# Fitting a minibinder to a Kordia carboxypeptidase family protein

The site posed a mixed chemical problem: nonpolar side chains and exposed backbone, spread over strands and loops, lay beside a pair of acidic residues. A binder had to cover that surface while compensating any polar groups it stripped of water. The target was a carboxypeptidase family protein from Kordia, possibly a single domain of it, and the binder was a 90-residue miniprotein.

Target sequence: MNTSALYCSVTDTLGEPLPGVTLMLQNKSKSDSMPITHVTNAKGKSTFADLMPSEYEITVSMVGFQTIKRILTISVNRDLYESFVMQTAPVRE

Starting binder: MEEIVKKAEEFLKKYKGKSIGPKVELKSYEEVKDFLDNSEVPKILKPFNEEYSGPNVTVRAVKRKRSVIIYAIERENGKYYFQIIGYFEL

Predicted structure:
């Protein structure tokens, strides 16, 4: 089994790390699979280990910020590094 | 510096009883320790963190340069859950 890692880093527009951001990773090639959900650590980082090669959609969300969705391609034995910069959004009442 | 505590309390009063972020299970002990070992919590926020924490829930207000993030770590049935419960800009 040849798997890869996805390293994620999340900041606000000022470059400050954002802890507690929800990262939801969905394998697009296996639509019936459960998404993998992580939160960023105190340094705004999270790692998805042991990912099978595939197309994934990552959803990056946090209260007070606009949700980001991005399509990622994970290849055999090739770790991916992704950085996200989140823009603020008004909190809905 | 007491102004930060007042803002955090005002925020929690406004959203008390509301879930403002998804509740997410923390599956590794290292993740749980990272959030519980809040080395970047300024001294002025430590009493706030203690006041709002309980036996099965730990609350942390963490000051960043231009914002405060408030989160909760809840222990339930031997599992740990993370939730953002507050955010405001300074």
């Amino acid at each position: 089994m040849n798997t890869s890692a996805l390293y994620c880093s999340v900041t606000d527009t000022l470059g400050e790390p954002l802890p507690g951001v929800t990262l939801m990773l969905q394998n697009k090639s296996k639509s019936d699979s459960m998404p993998i959900t992580h939160v960023t650590n105190a340094k705004g980082k999270s790692t998805f280990a042991d990912l099978m090669p595939s197309e994934y959609e990552i959803t990056v969300s946090m209260v007070g910020f606009q949700t980001i969705k991005r399509i990622l391609t994970i290849s055999v034995n090739r770790d991916l590094y992704e950085s996200f910069v989140m823009q603020t959004a008004p909190v809905r009442e | 510096m007491e102004e930060i505590v007042k803002k955090a309390e005002e925020f929690l009063k406004k959203y008390k009883g509301k879930s403002i972020g998804p509740k997410v299970e923390l599956k590794s002990y290292e993740e749980v320790k990272d959030f519980l070992d809040n080395s970047e919590v300024p001294k002025i926020l430590k009493p706030f963190n203690e006041e709002y924490s309980g036996p099965n829930v730990t609350v942390r207000a963490v000051k960043r340069k231009r914002s405060v993030i408030i989160y909760a770590i809840e222990r339930e049935n031997g599992k740990y859950y993370f939730q953002i419960i507050g955010y405001f800009e300074l």

All structures and outcomes here were predicted by computer, and none was measured in an experiment. Each variant was made from the best design so far, called the baseline, and compared with it. Mutations were always in the binder.

## Variant 1: I20V+F35H

Loop residue Ile20 touched the target's Val63, while Phe35 on helix 2 lay against its Val39 and Asn41. The pair of mutations was computed to be unfavorable. The model could not place the binder reliably, perhaps because both replacements offered less nonpolar surface.

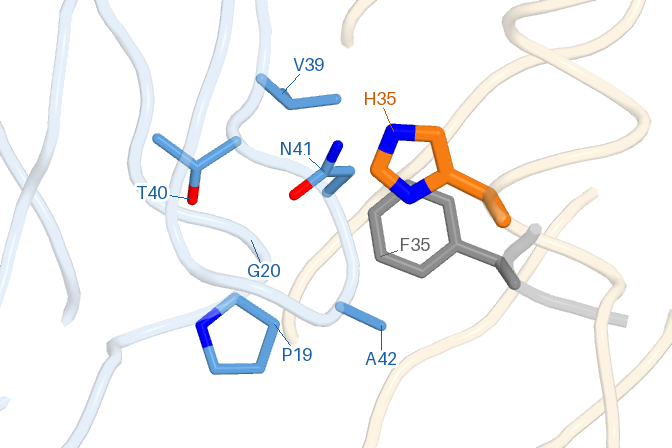
F35H near target Val39, Thr40 and Asn41, with the old side chain gray, the new one orange and target residues blue. Throughout, dashed lines are the polar contacts of just the one model drawn; the discussion ignores those that don't recur across predictions.

## Variant 2: Y87F

Tyr87 on strand 3, which rested against target Phe65, lost its hydroxyl. The prediction was essentially unchanged, and the baseline stayed. Phe87 still met Phe65, suggesting that the ring sufficed. Elsewhere, binder Arg64 reached target Leu18, and binder Val24 left target Thr37.

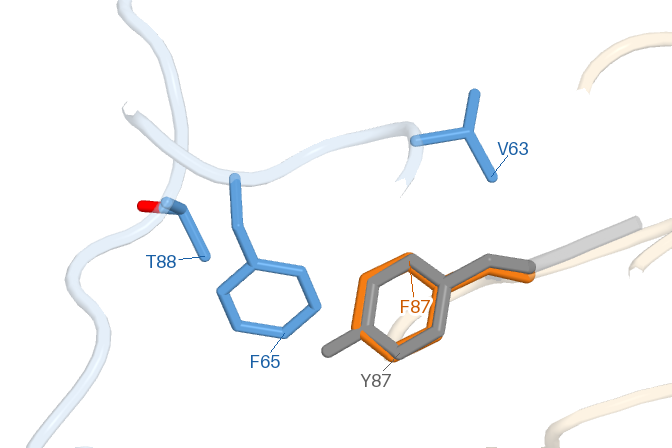
Y87F beside target Val63, Phe65 and Thr88.

## Variant 3: P22M+F35M+K65N

Loop residue Pro22 contacted target Thr22, and Phe35 covered target Val39 and Asn41. Lys65, in another loop, lay against target Glu16 and hydrogen-bonded to it through the binder's backbone. This variant underperformed in silico. No dependable binding arrangement emerged, and no single mutation could be blamed.

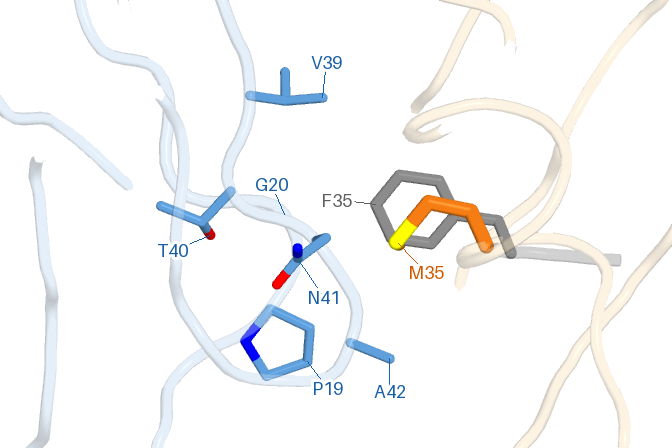
F35M with target Val39, Asn41 and their neighbors.

## Variant 4: D34F+R64G+E89L

Asp34 on helix 2 hydrogen-bonded to the backbone of target Ala42, and Glu89 on strand 3 grazed target Thr88. Loop residue Arg64 formed salt bridges with target Asp12 and Glu16, plus hydrogen bonds to the backbone of Glu16 and Pro17. The result was a predicted loss, with the binder's placement uncertain. Glycine could supply none of arginine's side-chain interactions, one plausible cause among several.

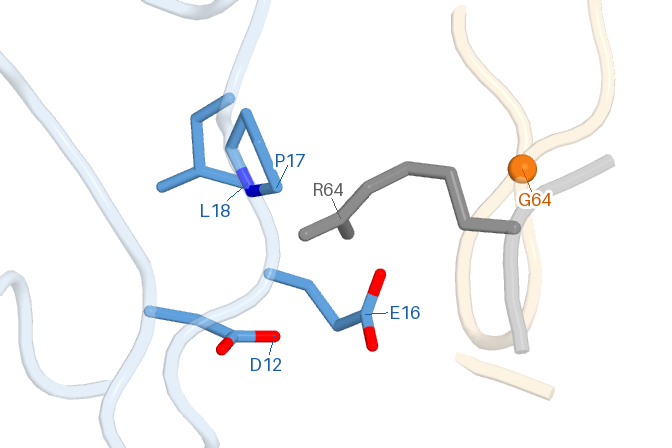
R64G facing target Asp12, Glu16, Pro17 and Leu18.

## Variant 5: D34L+K65E

Leucine replaced Asp34, the partner of target Ala42, and glutamate replaced Lys65, beside target Glu16. The variant came out behind in the prediction and lacked a well-defined complex. Repulsion between glutamates, the missing Asp34 hydrogen bond, or both could have been responsible.

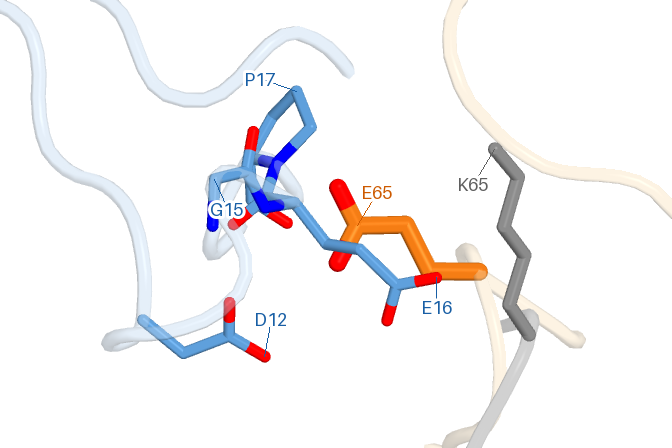
K65E, laid onto the earlier design's pose, near target Asp12 and Glu16.

## Variant 6: D34L

Here only Asp34, bonded to the backbone of target Ala42, was changed. The design was less likely to bind, by the model, which found no convincing placement. D34L was thus harmful without K65E. Leucine resembles aspartate in shape, but its side chain cannot accept a hydrogen bond, which probably mattered here.

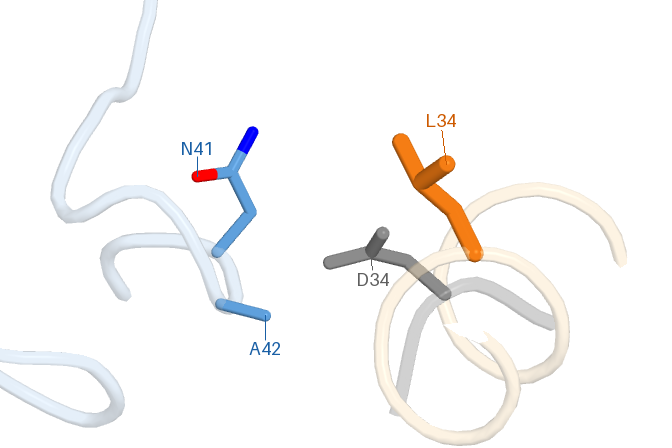
D34L next to target Asn41 and Ala42.

## Variant 7: I20L+F35L+F82Y

Ile20 met target Val63, Phe35 met target Val39 and Asn41, and Phe82 on strand 3 covered target Gly20 and Val39. These three conservative mutations were together computed to be unfavorable. With no trustworthy complex to inspect, altered shape or the added hydroxyl remained only possible explanations.

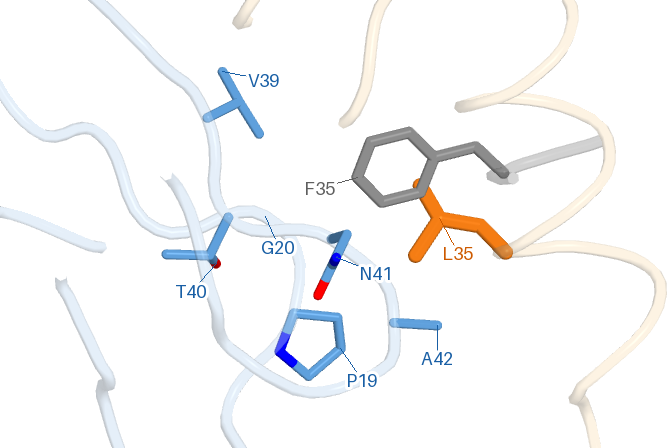
F35L alongside target Val39, Thr40 and Asn41.

## Variant 8: I70L

Ile70 on strand 2 had no consistent contact with the target. Exchanging it for its isomer was neutral in silico, and the mutation was not kept. Leu70 also stayed out of the interface, which likely explained the indifference.

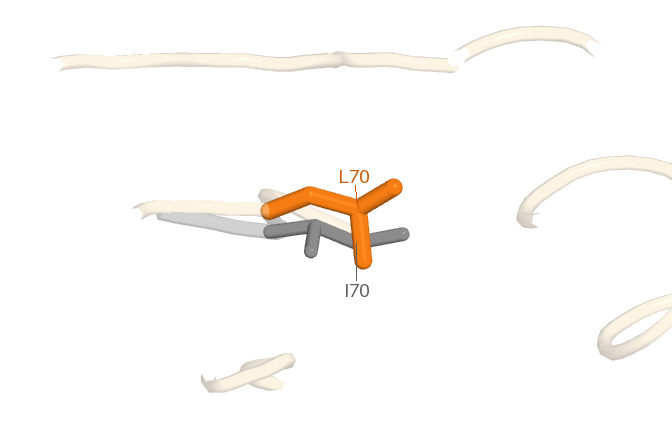
I70L, with no target residue close enough to be drawn.

## Variant 9: R64F+E89S

Arg64, salt-bridged to target Asp12 and Glu16, became aromatic, while Glu89, at the edge of target Thr88, became serine. The variant underperformed in silico, and its docking was unresolved. Phenylalanine offered bulk without charge or hydrogen-bond donors, probably a poor match for acidic partners, although E89S may have contributed.

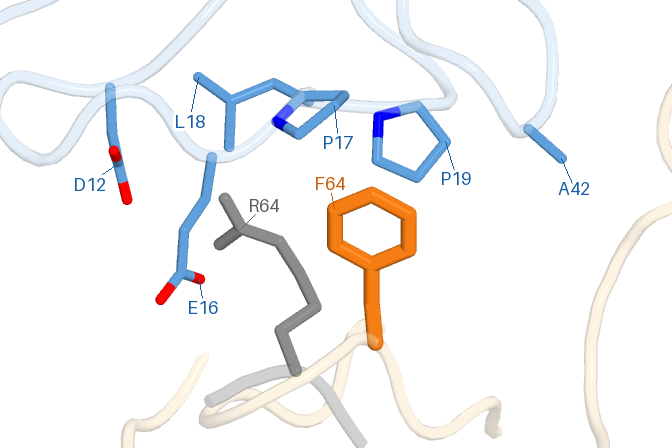
R64F near target Asp12, Glu16 and Pro17.

## Variant 10: F35Y+F82Y+Y87W

Three aromatic side chains grew: Phe35 by target Val39 and Asn41, Phe82 by target Gly20 and Val39, and Tyr87 by target Phe65. A predicted loss followed, without a reliable binding geometry. Crowding or a buried hydroxyl could have caused it, but the combination did not reveal where.

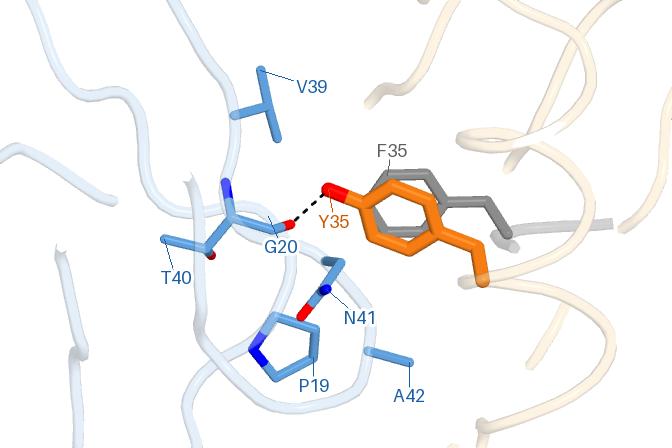
F35Y near target Pro19, Val39 and Asn41.

## Variant 11: F35Y+K65S+I84H

Phe35 adjoined target Val39 and Asn41, Lys65 adjoined target Glu16, and Ile84 on strand 3 sat against target Gly20, Met62 and Val63. The variant came out level with the baseline and was not carried forward.

Tyr35 added target Thr40, Ser65 hydrogen-bonded to Glu16, and His84 kept Met62 and Val63 but lost Gly20. Binder Leu26, Ser67 and Tyr87 gained contacts with target Val39, Glu16 and Asp12, respectively. Gains may have offset losses. The tolerance of Tyr35 here shifted suspicion in variant 10 toward F82Y or Y87W.

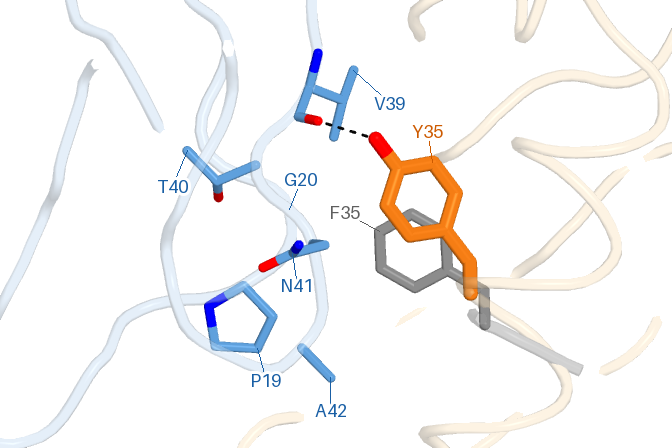
F35Y beside target Val39, Thr40 and Asn41.

## Variant 12: F82S

Phe82, lying over target Gly20 and Val39, was cut down to serine. This single mutation was computed to be unfavorable, and the binder had no clear seat. Glycine leaves backbone open for a flat ring to cover, and a small polar side chain presumably could not fill that space.

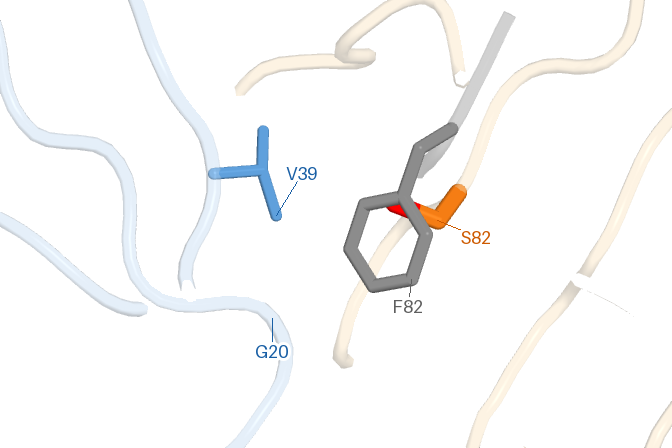
F82S opposite target Gly20 and Val39.

## Variant 13: K65R

Lys65, against target Glu16, was exchanged for another positive residue. The model showed no real difference, so lysine stayed. Arg65 preserved the contact and the backbone hydrogen bond, while binder Arg64 picked up target Leu18. A bond made by the main chain plausibly depended little on this swap.

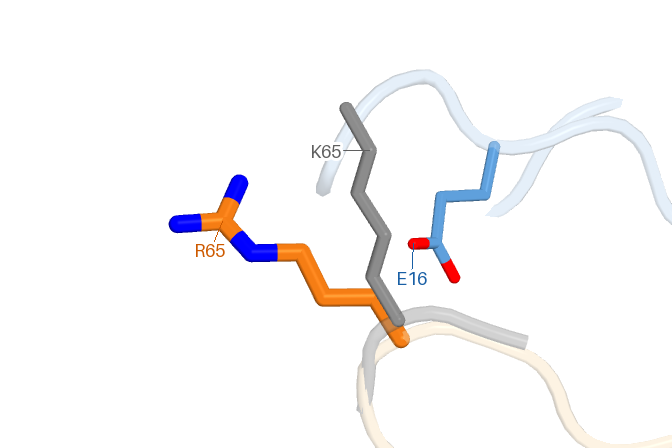
K65R beside target Glu16.

## Variant 14: V24Q+F82Y

Loop residue Val24 touched target Thr37 and Val39, and Phe82 touched target Gly20 and Val39. The pair came out behind in the prediction, with no secure placement. Both mutations brought polar groups toward nonpolar Val39, a possible mismatch. Every variant containing F82Y had lost ground, though none tested it alone.

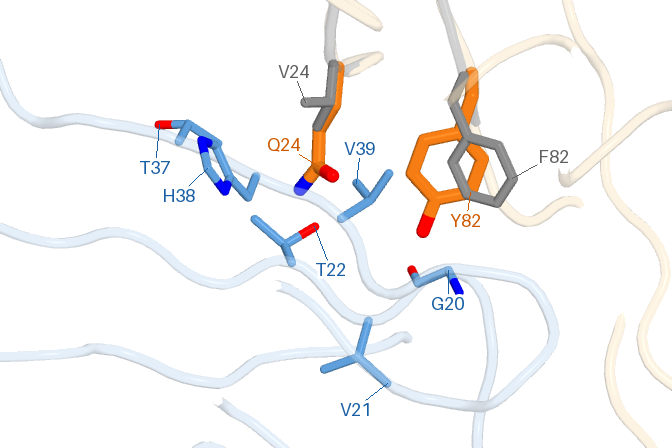
V24Q+F82Y, laid onto the earlier design's pose, near target Gly20, Thr37 and Val39.

## Variant 15: S19N+I84V

Loop residue Ser19 had no regular target partner, whereas Ile84 met target Gly20, Met62 and Val63. The variant outperformed the starting design in silico and became the baseline.

Asn19 brushed Val63, Val84 retained Gly20 and Val63 without Met62, and binder Asp34 settled against target Ala42. The shorter valine might have allowed closer seating, but these small contact changes did not clearly explain the gain or assign it to either mutation.

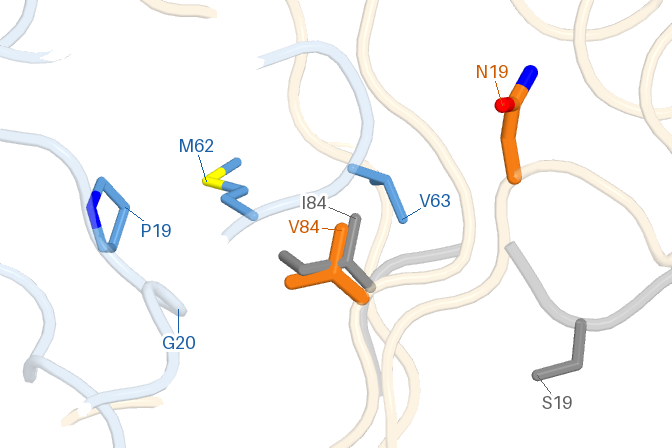
S19N+I84V with target Pro19, Gly20, Met62 and Val63.

## Variant 16: V62F

The binder's Val62, on strand 1, made no persistent target contact. Enlarging it to phenylalanine gave a large predicted gain, and the mutation joined the baseline.

Phe62 reached target Pro19 and Ala42, and binder Lys27 gained contact with target His38. The ring apparently spanned a gap that valine could not, covering the nonpolar proline ring and alanine methyl group. Because V62F came alone, the improvement could be attributed to it.

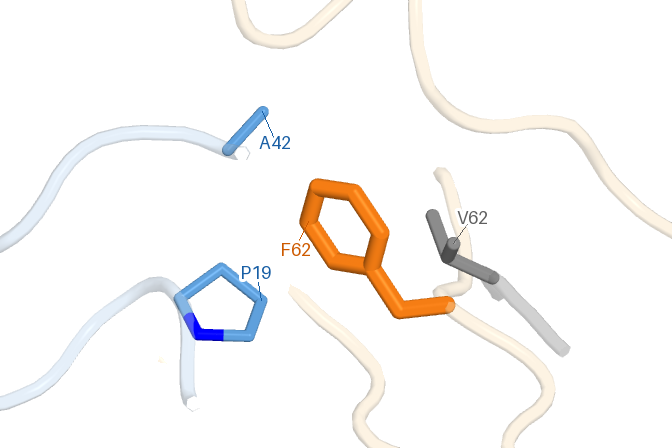
V62F with target Pro19 and Ala42.

## Variant 17: E31F+F62E+K65H

Glu31 on helix 2 skimmed target Val39, Phe62 covered target Pro19 and Ala42, and Lys65 now only grazed target Glu16. This variant fell far behind in the prediction, leaving no credible complex. Putting a carboxylate against the nonpolar patch was a likely cause, though the other mutations could not be cleared.

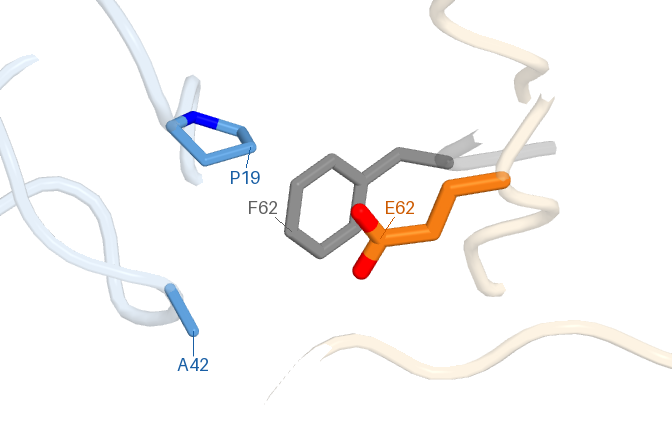
F62E with target Pro19 and Ala42.

## Variant 18: N19V+R64H+Y87L

Asn19 lightly touched target Val63, and Tyr87 lay against target Gly64 and Phe65. Arg64 paired with target Asp12 and Glu16, contacted Leu18 and bonded to the Pro17 backbone. The variant was far less likely to bind, by the model, and its orientation was uncertain. Histidine, shorter and mostly uncharged, probably could not maintain the salt bridges, but again Arg64 had not changed alone.

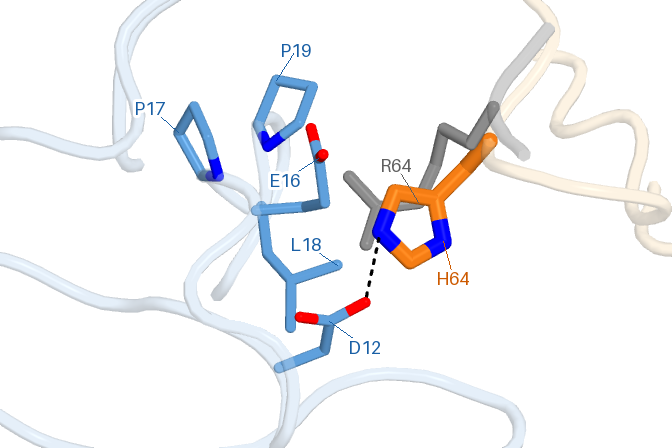
R64H among target Asp12, Glu16, Pro17 and Leu18.

## Variant 19: F11Y+N49L+E50D

Phe11 on helix 1 and Asn49 and Glu50 on helix 3 all lacked lasting target contacts. Their joint replacement was computed to be favorable and was kept.

Tyr11 just reached target Val63, while Leu49 and Asp50 remained outside the interface. Binder Phe35 added target Thr40, and binder Tyr87 traded target Gly64 for Thr88. A subtle adjustment of the fold was possible, but the contacts gave no clear explanation.

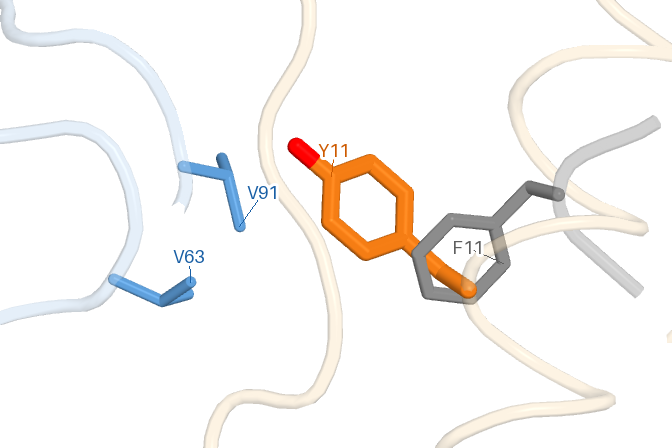
F11Y near target Val63 and Val91.

## The resulting design: F11Y+S19N+N49L+E50D+V62F+I84V

Variant 19 was the best overall, combining its mutations with those of variants 15 and 16. It came out far ahead of the starting binder, with a confidently predicted interface.

Final binder: MEEIVKKAEEYLKKYKGKNIGPKVELKSYEEVKDFLDNSEVPKILKPFLDEYSGPNVTVRAFKRKRSVIIYAIERENGKYYFQVIGYFEL

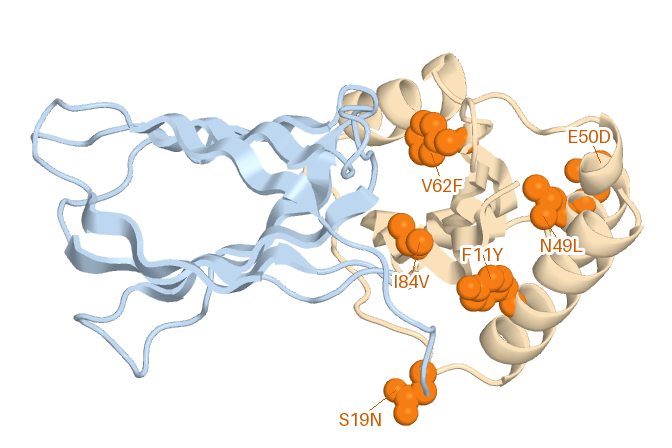
The whole final complex, with the target pale blue, the binder pale orange and side chains that differ from the start as orange spheres.

## What this target wanted from a binder

The predictions favored broad nonpolar coverage. The clearest evidence supported phenylalanine at binder position 62, over target Pro19 and Ala42, and at 82, over target Gly20 and Val39. Aromatic rings also suited position 35, by target Val39 and Asn41, and 87, by target Phe65, where either phenylalanine or tyrosine appeared acceptable. The binder's aliphatic Val24, Ile69 and Val84 completed the cover around target Val39, Pro19, Met62 and Val63.

The favored polar residues were binder Asp34, hydrogen-bonding to the target's Ala42 backbone, and Arg64, pairing with target Asp12 and Glu16, although the case for arginine rested on combined mutations. Binder position 65 accepted lysine, arginine or, in one combination, serine.

The predictions argued against leucine at binder position 34 and a small polar residue at 82. More tentatively, they disfavored removing Arg64, placing acids at 62 or 65, and adding polar groups at 24 and 82.